# Tuning a nanobody against LSm3

Our target is LSm3, a U6 snRNA-associated Sm-like protein from the yeast Hanseniaspora. The site is formed mostly by strands, with nonpolar side chains bordered by polar and charged ones.

The target sequence: MSNNHTLDKKKNDLVPLDTLRLNLDMPVTVKLRDCRELRGTLQAFDNHCNLVLSDCVETVFKINDETDKIEILESNESEMLVVRGDNVLLLTT

The starting nanobody: QVQLVETGGGLVQPGGSLRLSCTASGFSSSYRYMTWYRQAPGKQRELVAVIDLRKNSTNYTDSVRGRFTISRDNTKNMVYLQMNSLKPEDTAVYYCNVFGTDSWGQGTQVTVSS

Backbone model:
């Protein structure tokens, strides 16, 4: 719960591999560049930071124009998702 | 350690189909995810499809979803990629891989051209 590994991708364009190793088999939250967030278990990664997540919930967000609040547009479940490393904005635990 | 042999590539017209095969030897029972990647000339190798060998669940990148199907045989040492509705942009060398490893075969060339 309290392990907040926030990664600054501006310097490297990629999530550091050491952070991924520390979180194998653990619940993670992955923010994607297209207003999507994935929550699932980190099952595997490769040297390009492509990820395999299991037992995933994908949440699609929008910004409410009136309030500037972030609202959930839809939510989808998947047994497994593959995530391209270049689409990852942020990984938290 | 694991040795990978890809077969089934060839020249095909747009709209055509091919089935790629991957034979793995030296395979450990601990390997869980098998993948197909592809690499066009001058481009980075990109992930195409993944199969979870334990649960048989599959997933695909958006560019091939609905056209390609990853599958395996009952012996667990053969993985396939069925490619339908092929487009010129699918032209690449295709590789299978145990996800997360640095073991690569020679790949198999797929060329989609009139």
């Amino acid at each position: 719960m309290s392990n907040n590994h926030t990664l600054d991708k501006k310097k490297n364009d990629l999530v550091p591999l050491d952070t991924l190793r520390l979180n194998l088999d653990m619940p993670v939250t992955v923010k994607l560049r297209d207003c999507r967030e994935l929550r699932g278990t980190l099952q595997a990664f490769d040297n390009h930071c492509n990820l395999v997540l299991s037992d995933c919930v994908e949440t699609v967000f929008k910004i409410n124009d009136e309030t500037d609040k972030i609202e959930i547009l839809e939510s989808n479940e998947s047994e497994m998702l593959v995530v391209r490393g270049d689409n990852v904005l942020l990984l938290t635990t | 350690q694991v040795q990978l042999v890809e077969t089934g590539g060839g020249l095909v017209q747009p709209g055509g189909s091919l089935r790629l095969s991957c034979t793995a030897s030296g395979f450990s029972s601990s390997y869980r995810y098998m993948t197909w990647y592809r690499q066009a000339p001058g481009k980075q190798r990109e992930l195409v499809a993944v199969i979870d060998l334990r649960k048989n669940s599959t997933n695909y990148t958006d560019s091939v979803r609905g056209r390609f199907t990853i599958s395996r045989d009952n012996t667990k040492n053969m993985v396939y990629l069925q490619m339908n509705s092929l487009k010129p942009e699918d032209t690449a060398v295709y590789y299978c891989n145990v996800f997360g490893t640095d073991s690569w075969g020679q790949g198999t060339q797929v060329t989609v051209s009139s």

We number each chain sequentially, without an antibody numbering scheme. All structures and outcomes here come from computation, and none from experiment.

At the start, the nanobody's Y33 and F99 cover the target's strand around A44, together with its V52. The binder's L47, V50 and N59 lie along the target's M80 to V82. From the framework, Y37 hydrogen-bonds to the target's D46, and E46 forms a salt bridge with the target's R84. Each trial is compared with the best design so far, the parent sequence.

## F99M + G100F

We begin in CDR3, where F99M + G100F scores far below the parent sequence. The original F99 rests on the target's A44, F45, D46, N50 and V52, while G100 only grazes F45 and D46. The variant cannot be placed reliably, so we cannot blame either mutation or any particular contact.

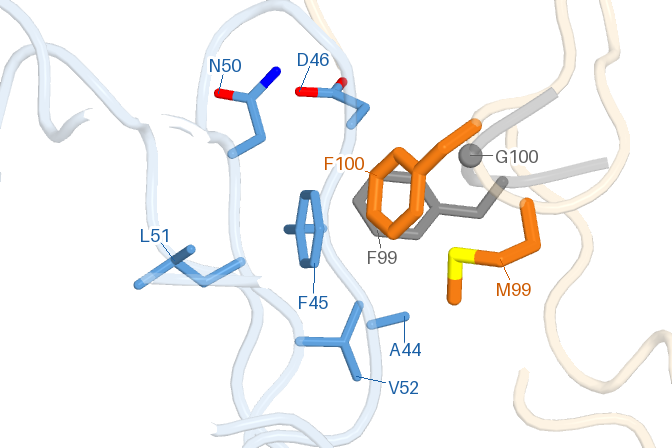
F99M + G100F laid onto the parent's pose near the target's A44, F45, D46, N50 and V52, with old side chains gray, new ones orange and target residues blue. The close-ups each come from a single predicted structure, whose polar contacts are dashed; a bond that most other predictions lack is treated as absent in the text.

## D52N

D52N, in CDR2, is a poorer predicted binder. The aspartate only brushes the target's M80, and replacing its charge with an amide leaves the pose uncertain. So faint a contact does not explain the loss.

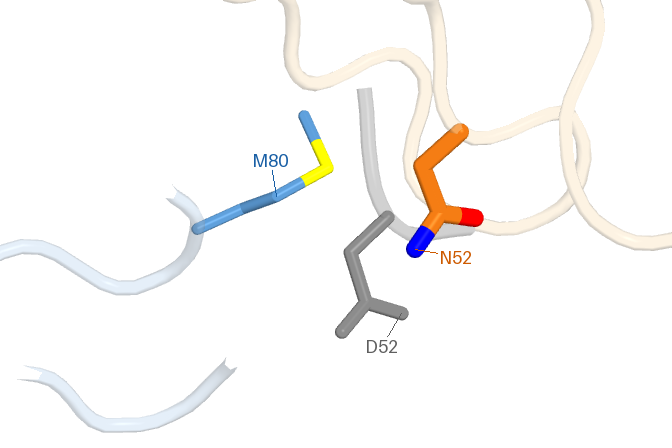
D52N beside the target's M80.

## Y33W

In CDR1, Y33W scores level with the parent sequence. Tryptophan keeps tyrosine's contacts with the target's Q43, A44 and V52 and also reaches M80. There seems to be room for a larger ring but no reward for it, and we keep tyrosine.

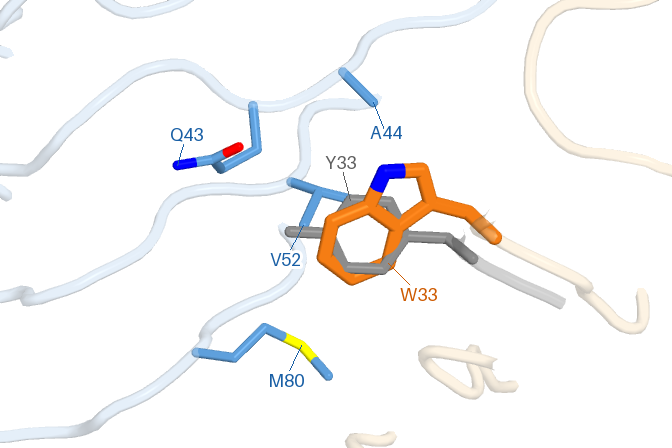
Y33W with the target's Q43, A44, V52 and M80.

## N59G

N59G, in CDR2, is predicted to bind far better and becomes the parent sequence. Asparagine lies against the target's M80, L81 and V82 and hydrogen-bonds to the M80 backbone, whereas glycine hardly meets M80 and V82.

Why would giving up contacts help? Look at the neighbors. The binder's V50 now reaches the target's V52, and its S57 meets the target's M80 and hydrogen-bonds to E79. Removing the amide side chain may let CDR2 settle more snugly.

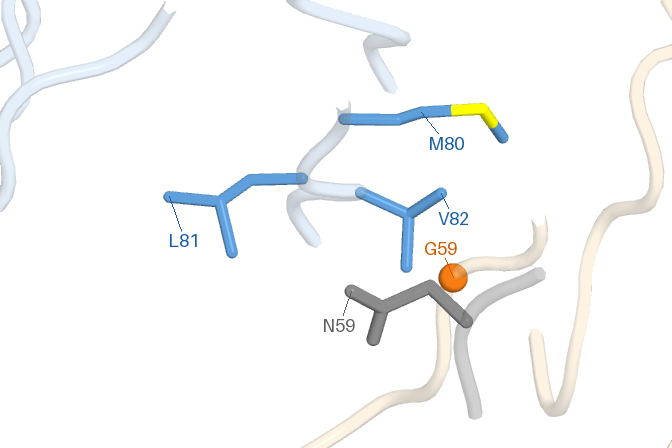
N59G opposite the target's M80, L81 and V82.

## R32K + G100S

R32K + G100S is a much poorer predicted binder. In CDR1, arginine skims the target's Q43, while lysine finds no lasting partner. Serine at 100 presses on the target's D46, and the binder's Y33 picks up M80. These small changes do not account for the drop, and the two mutations cannot be separated.

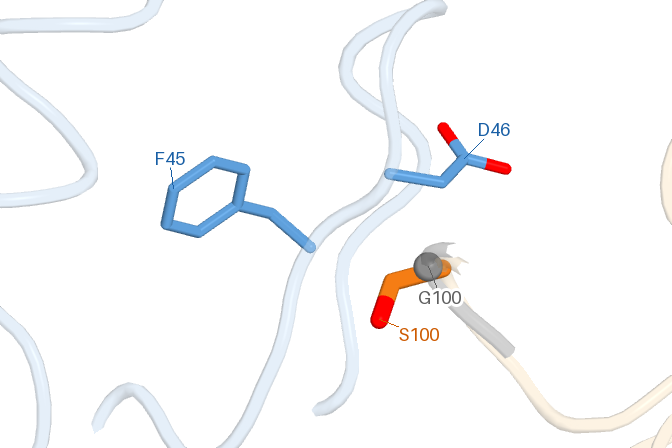
G100S near the target's F45 and D46.

## Y33F + F99M

Y33F + F99M scores above the parent sequence, and we carry both mutations forward. Without the hydroxyl, the ring at 33 still covers the target's Q43, A44 and V52. Methionine at 99 loses the target's A44 but holds F45, D46, N50 and V52. The binder's R65 also no longer sits near the target's like-charged R36.

A less polar ring, a more flexible side chain or reduced repulsion could each contribute. Since F99M is tolerated here, suspicion for the first trial's loss shifts toward G100F.

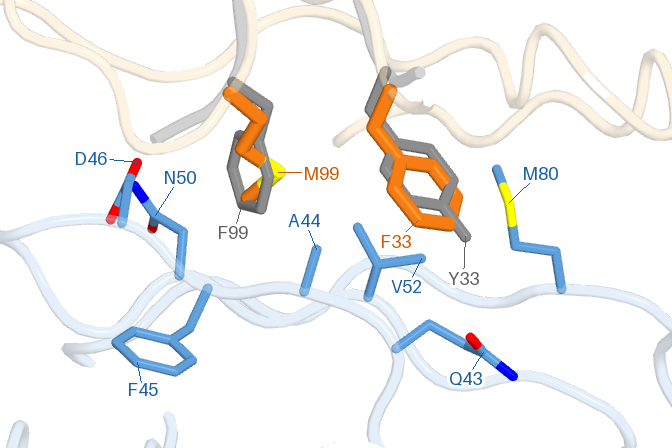
Y33F + F99M with the target's Q43, A44, F45, D46, N50 and V52.

## M99R + G100Y

M99R + G100Y is predicted to bind worse. The pose shifts: R99 leaves methionine's patch for a salt bridge with the target's D25, and Y100 lies on the target's L24 and F45. The binder's R32 pairs with the target's D55, and F33 trades the target's A44 and V52 for S54 and M80. Y37 loses its hydrogen bond to the target's D46. The new salt bridges apparently do not repay the disruption.

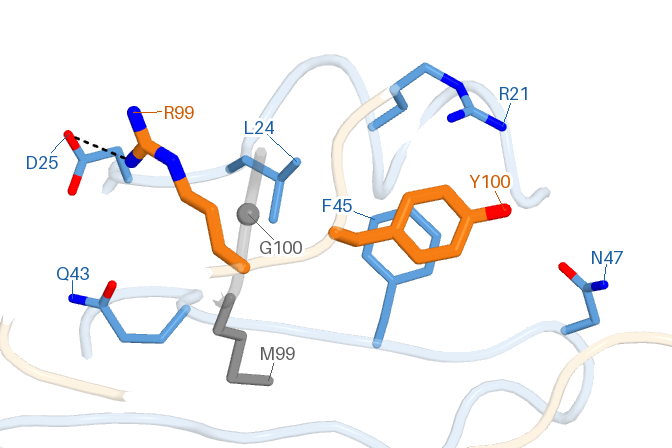
M99R + G100Y, with the old binder laid onto the new pose, near the target's L24, D25 and F45.

## F33M + G100M

F33M + G100M falls far below the parent sequence in score. M33 retains the target's Q43, A44 and V52, and M100 packs against A44 and F45. The binder's R32 gains a salt bridge to the target's D25, while its T61 leaves the target's R84. Losing the ring or crowding CDR3 could be responsible, but the contacts do not say which.

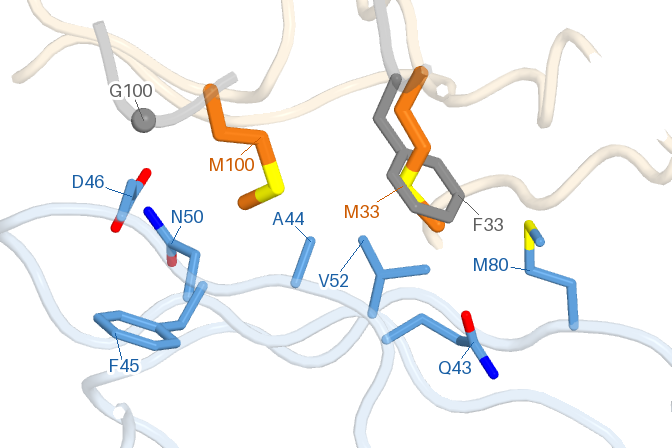
F33M + G100M near the target's Q43, A44, F45 and V52.

## N56D

N56D is predicted to bind about as well as the parent sequence. Neither residue at this CDR2 position makes lasting contact with the target, so the added charge probably faces solvent. Asparagine stays.

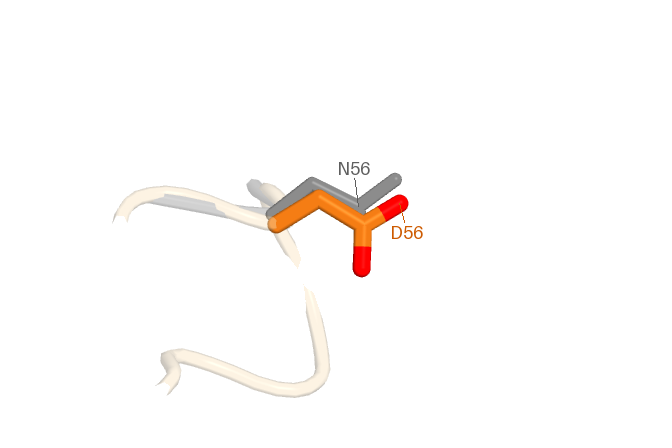
N56D, with no target residue close enough to draw.

## F33N + S57L

F33N + S57L is a poorer predicted binder. The small, polar N33 gives up the target's Q43 and V52 and scarcely reaches A44. In CDR2, L57 adds the target's E79 to serine's contact with M80. As with F33M + G100M, the binder's R32 gains the target's D25 and its T61 loses R84. The missing ring is a plausible cause, though it is not isolated.

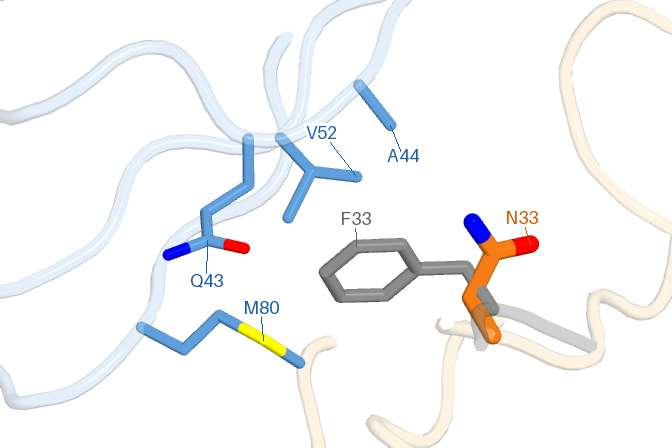
F33N with the target's Q43, A44, V52 and M80.

## S57V

With S57V, the score is essentially unchanged. Valine touches the target's E79 as well as M80, so a small branched side chain seems to fit without adding anything. We retain serine.

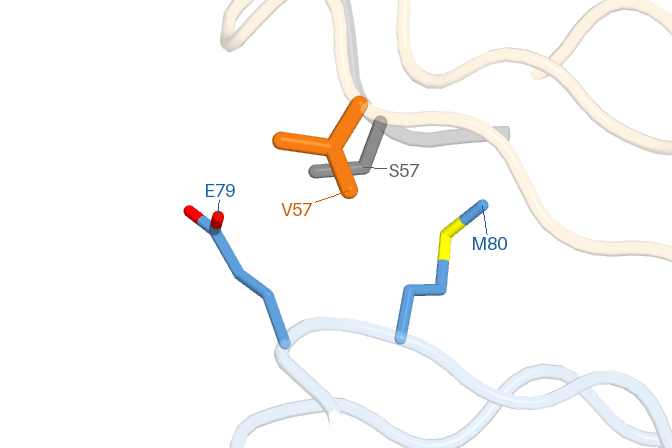
S57V beside the target's E79 and M80.

## F33M

F33M alone is predicted to bind far worse. Methionine keeps only the target's Q43, losing A44 and V52, although the binder's M99 picks up A44. Being hydrophobic is apparently not enough here: a flat, rigid ring probably spans this patch better than a flexible chain.

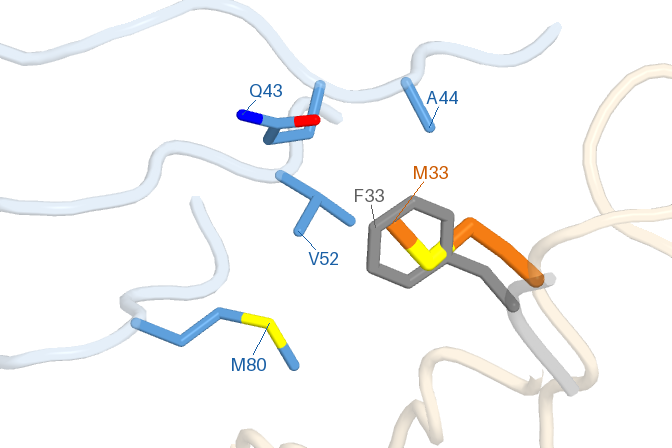
F33M against the target's Q43, A44, V52 and M80.

## G100H

G100H scores well below the parent sequence, a large drop. Histidine hydrogen-bonds to the backbone of the target's F45, while the binder's M99 gains the target's A44 and loses N50. Every variant that replaces this glycine has lost ground, and here the replacement acts alone. CDR3 may need glycine's small size or backbone freedom.

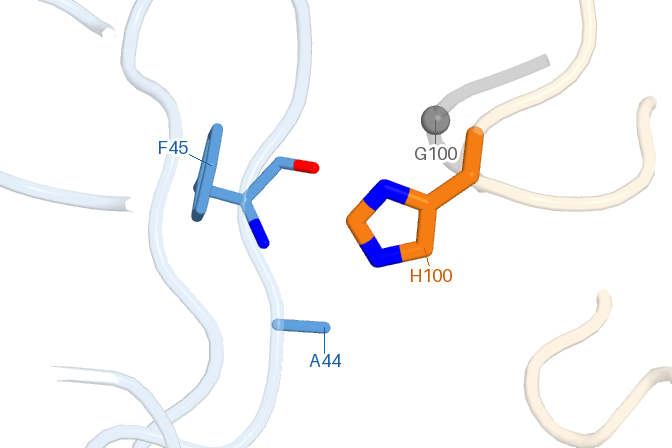
G100H near the target's A44 and F45.

## S57K + M99L

S57K + M99L is a far poorer predicted binder. Lysine only skims the target's D55, E79 and M80, forming no salt bridge. L99 touches the target's A44 and D46 but lets go of F45, N50 and V52, and the binder's T61 moves from the target's R84 to V82. Both mutated positions lose packing, so either could contribute.

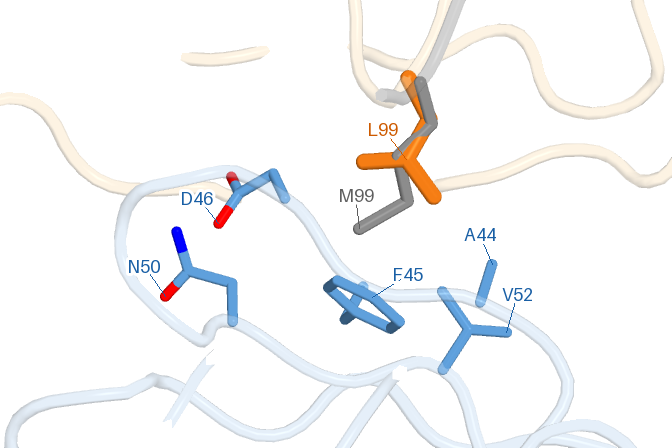
M99L with the target's A44, F45, D46, N50 and V52.

## M99L

On its own, M99L is predicted to bind worse than the parent sequence. Of methionine's partners on the target, leucine keeps only D46, perhaps because its shorter, branched shape cannot reach across the patch. The milder loss suggests that S57K added to the damage in the previous trial.

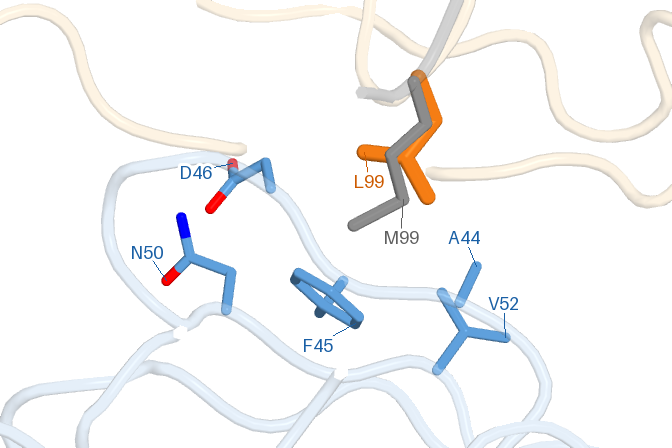
M99L facing the target's A44, F45, D46, N50 and V52.

## D52Y + S57G

D52Y + S57G scores below the parent sequence. Tyrosine makes fuller contact with the target's M80, while G57 nearly loses it. Among other rearrangements, the binder's F33 gains the target's M80, its T61 loses R84, and its M99 exchanges N50 for A44. Extra contact with M80 does not suffice, and neither mutation can be singled out.

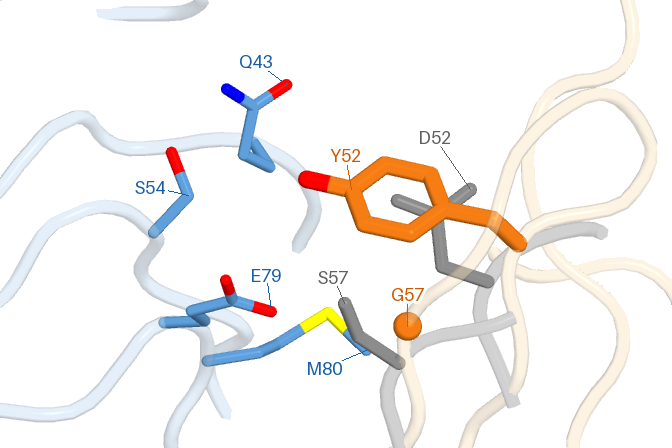
D52Y + S57G near the target's Q43, S54, E79 and M80.

## G59A

G59A is a better predicted binder, and we adopt it. The methyl group restores packing against the target's M80, L81 and V82, and the binder's M99 gains the target's A44. Alanine probably fills the space that glycine leaves, without asparagine's bulk or polarity.

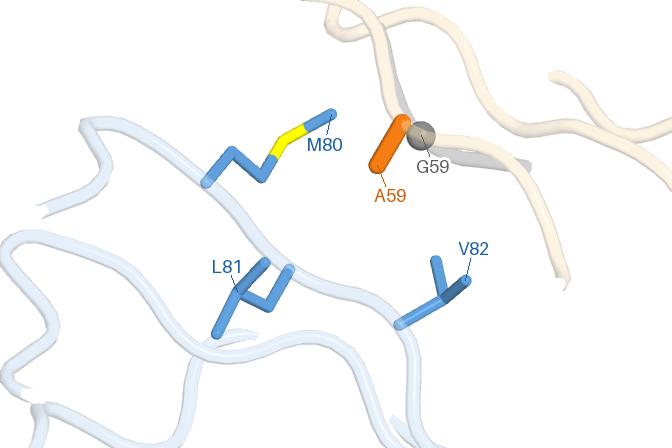
G59A against the target's M80, L81 and V82.

## The resulting design

The best design overall carries Y33F + N59A + F99M. It is predicted to bind far better than the starting nanobody, with moderate confidence in the modelled interface.

Its sequence: QVQLVETGGGLVQPGGSLRLSCTASGFSSSYRFMTWYRQAPGKQRELVAVIDLRKNSTAYTDSVRGRFTISRDNTKNMVYLQMNSLKPEDTAVYYCNVMGTDSWGQGTQVTVSS

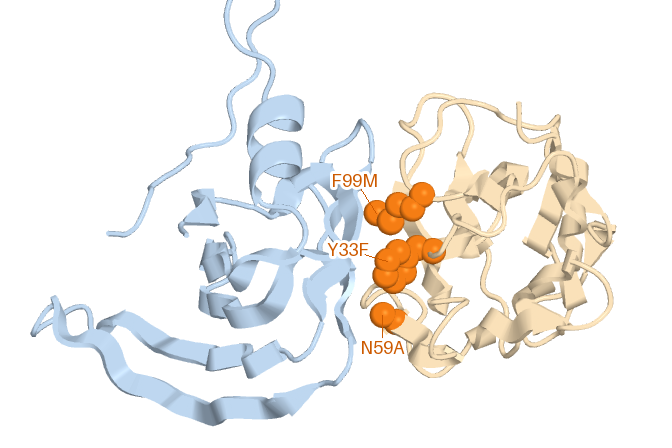
The final complex, with the target pale blue, the binder pale orange and the side chains that differ from the start as orange spheres.

## What LSm3 wants from a binder

The predictions favor an aromatic ring at binder position 33, over the target's Q43, A44 and V52. At 99 they favor methionine, at least alongside F33, spanning the target's A44 to D46, N50 and V52. At 59 they prefer a very small side chain against the target's M80 to V82, with alanine ahead of glycine. Serine or valine serves at 57.

The binder's L47 and V50 add nonpolar contact, while Y37 and E46 pair with the target's D46 and R84. These positions remain in the final interface but are untested by mutation.

The predictions argue against methionine at 33, leucine at 99, probably lysine at 57, and replacing the binder's G100 or D52. They also caution against chasing individual polar contacts: several variants gain a hydrogen bond or salt bridge and still score lower, while the largest predicted gain comes from removing a side chain.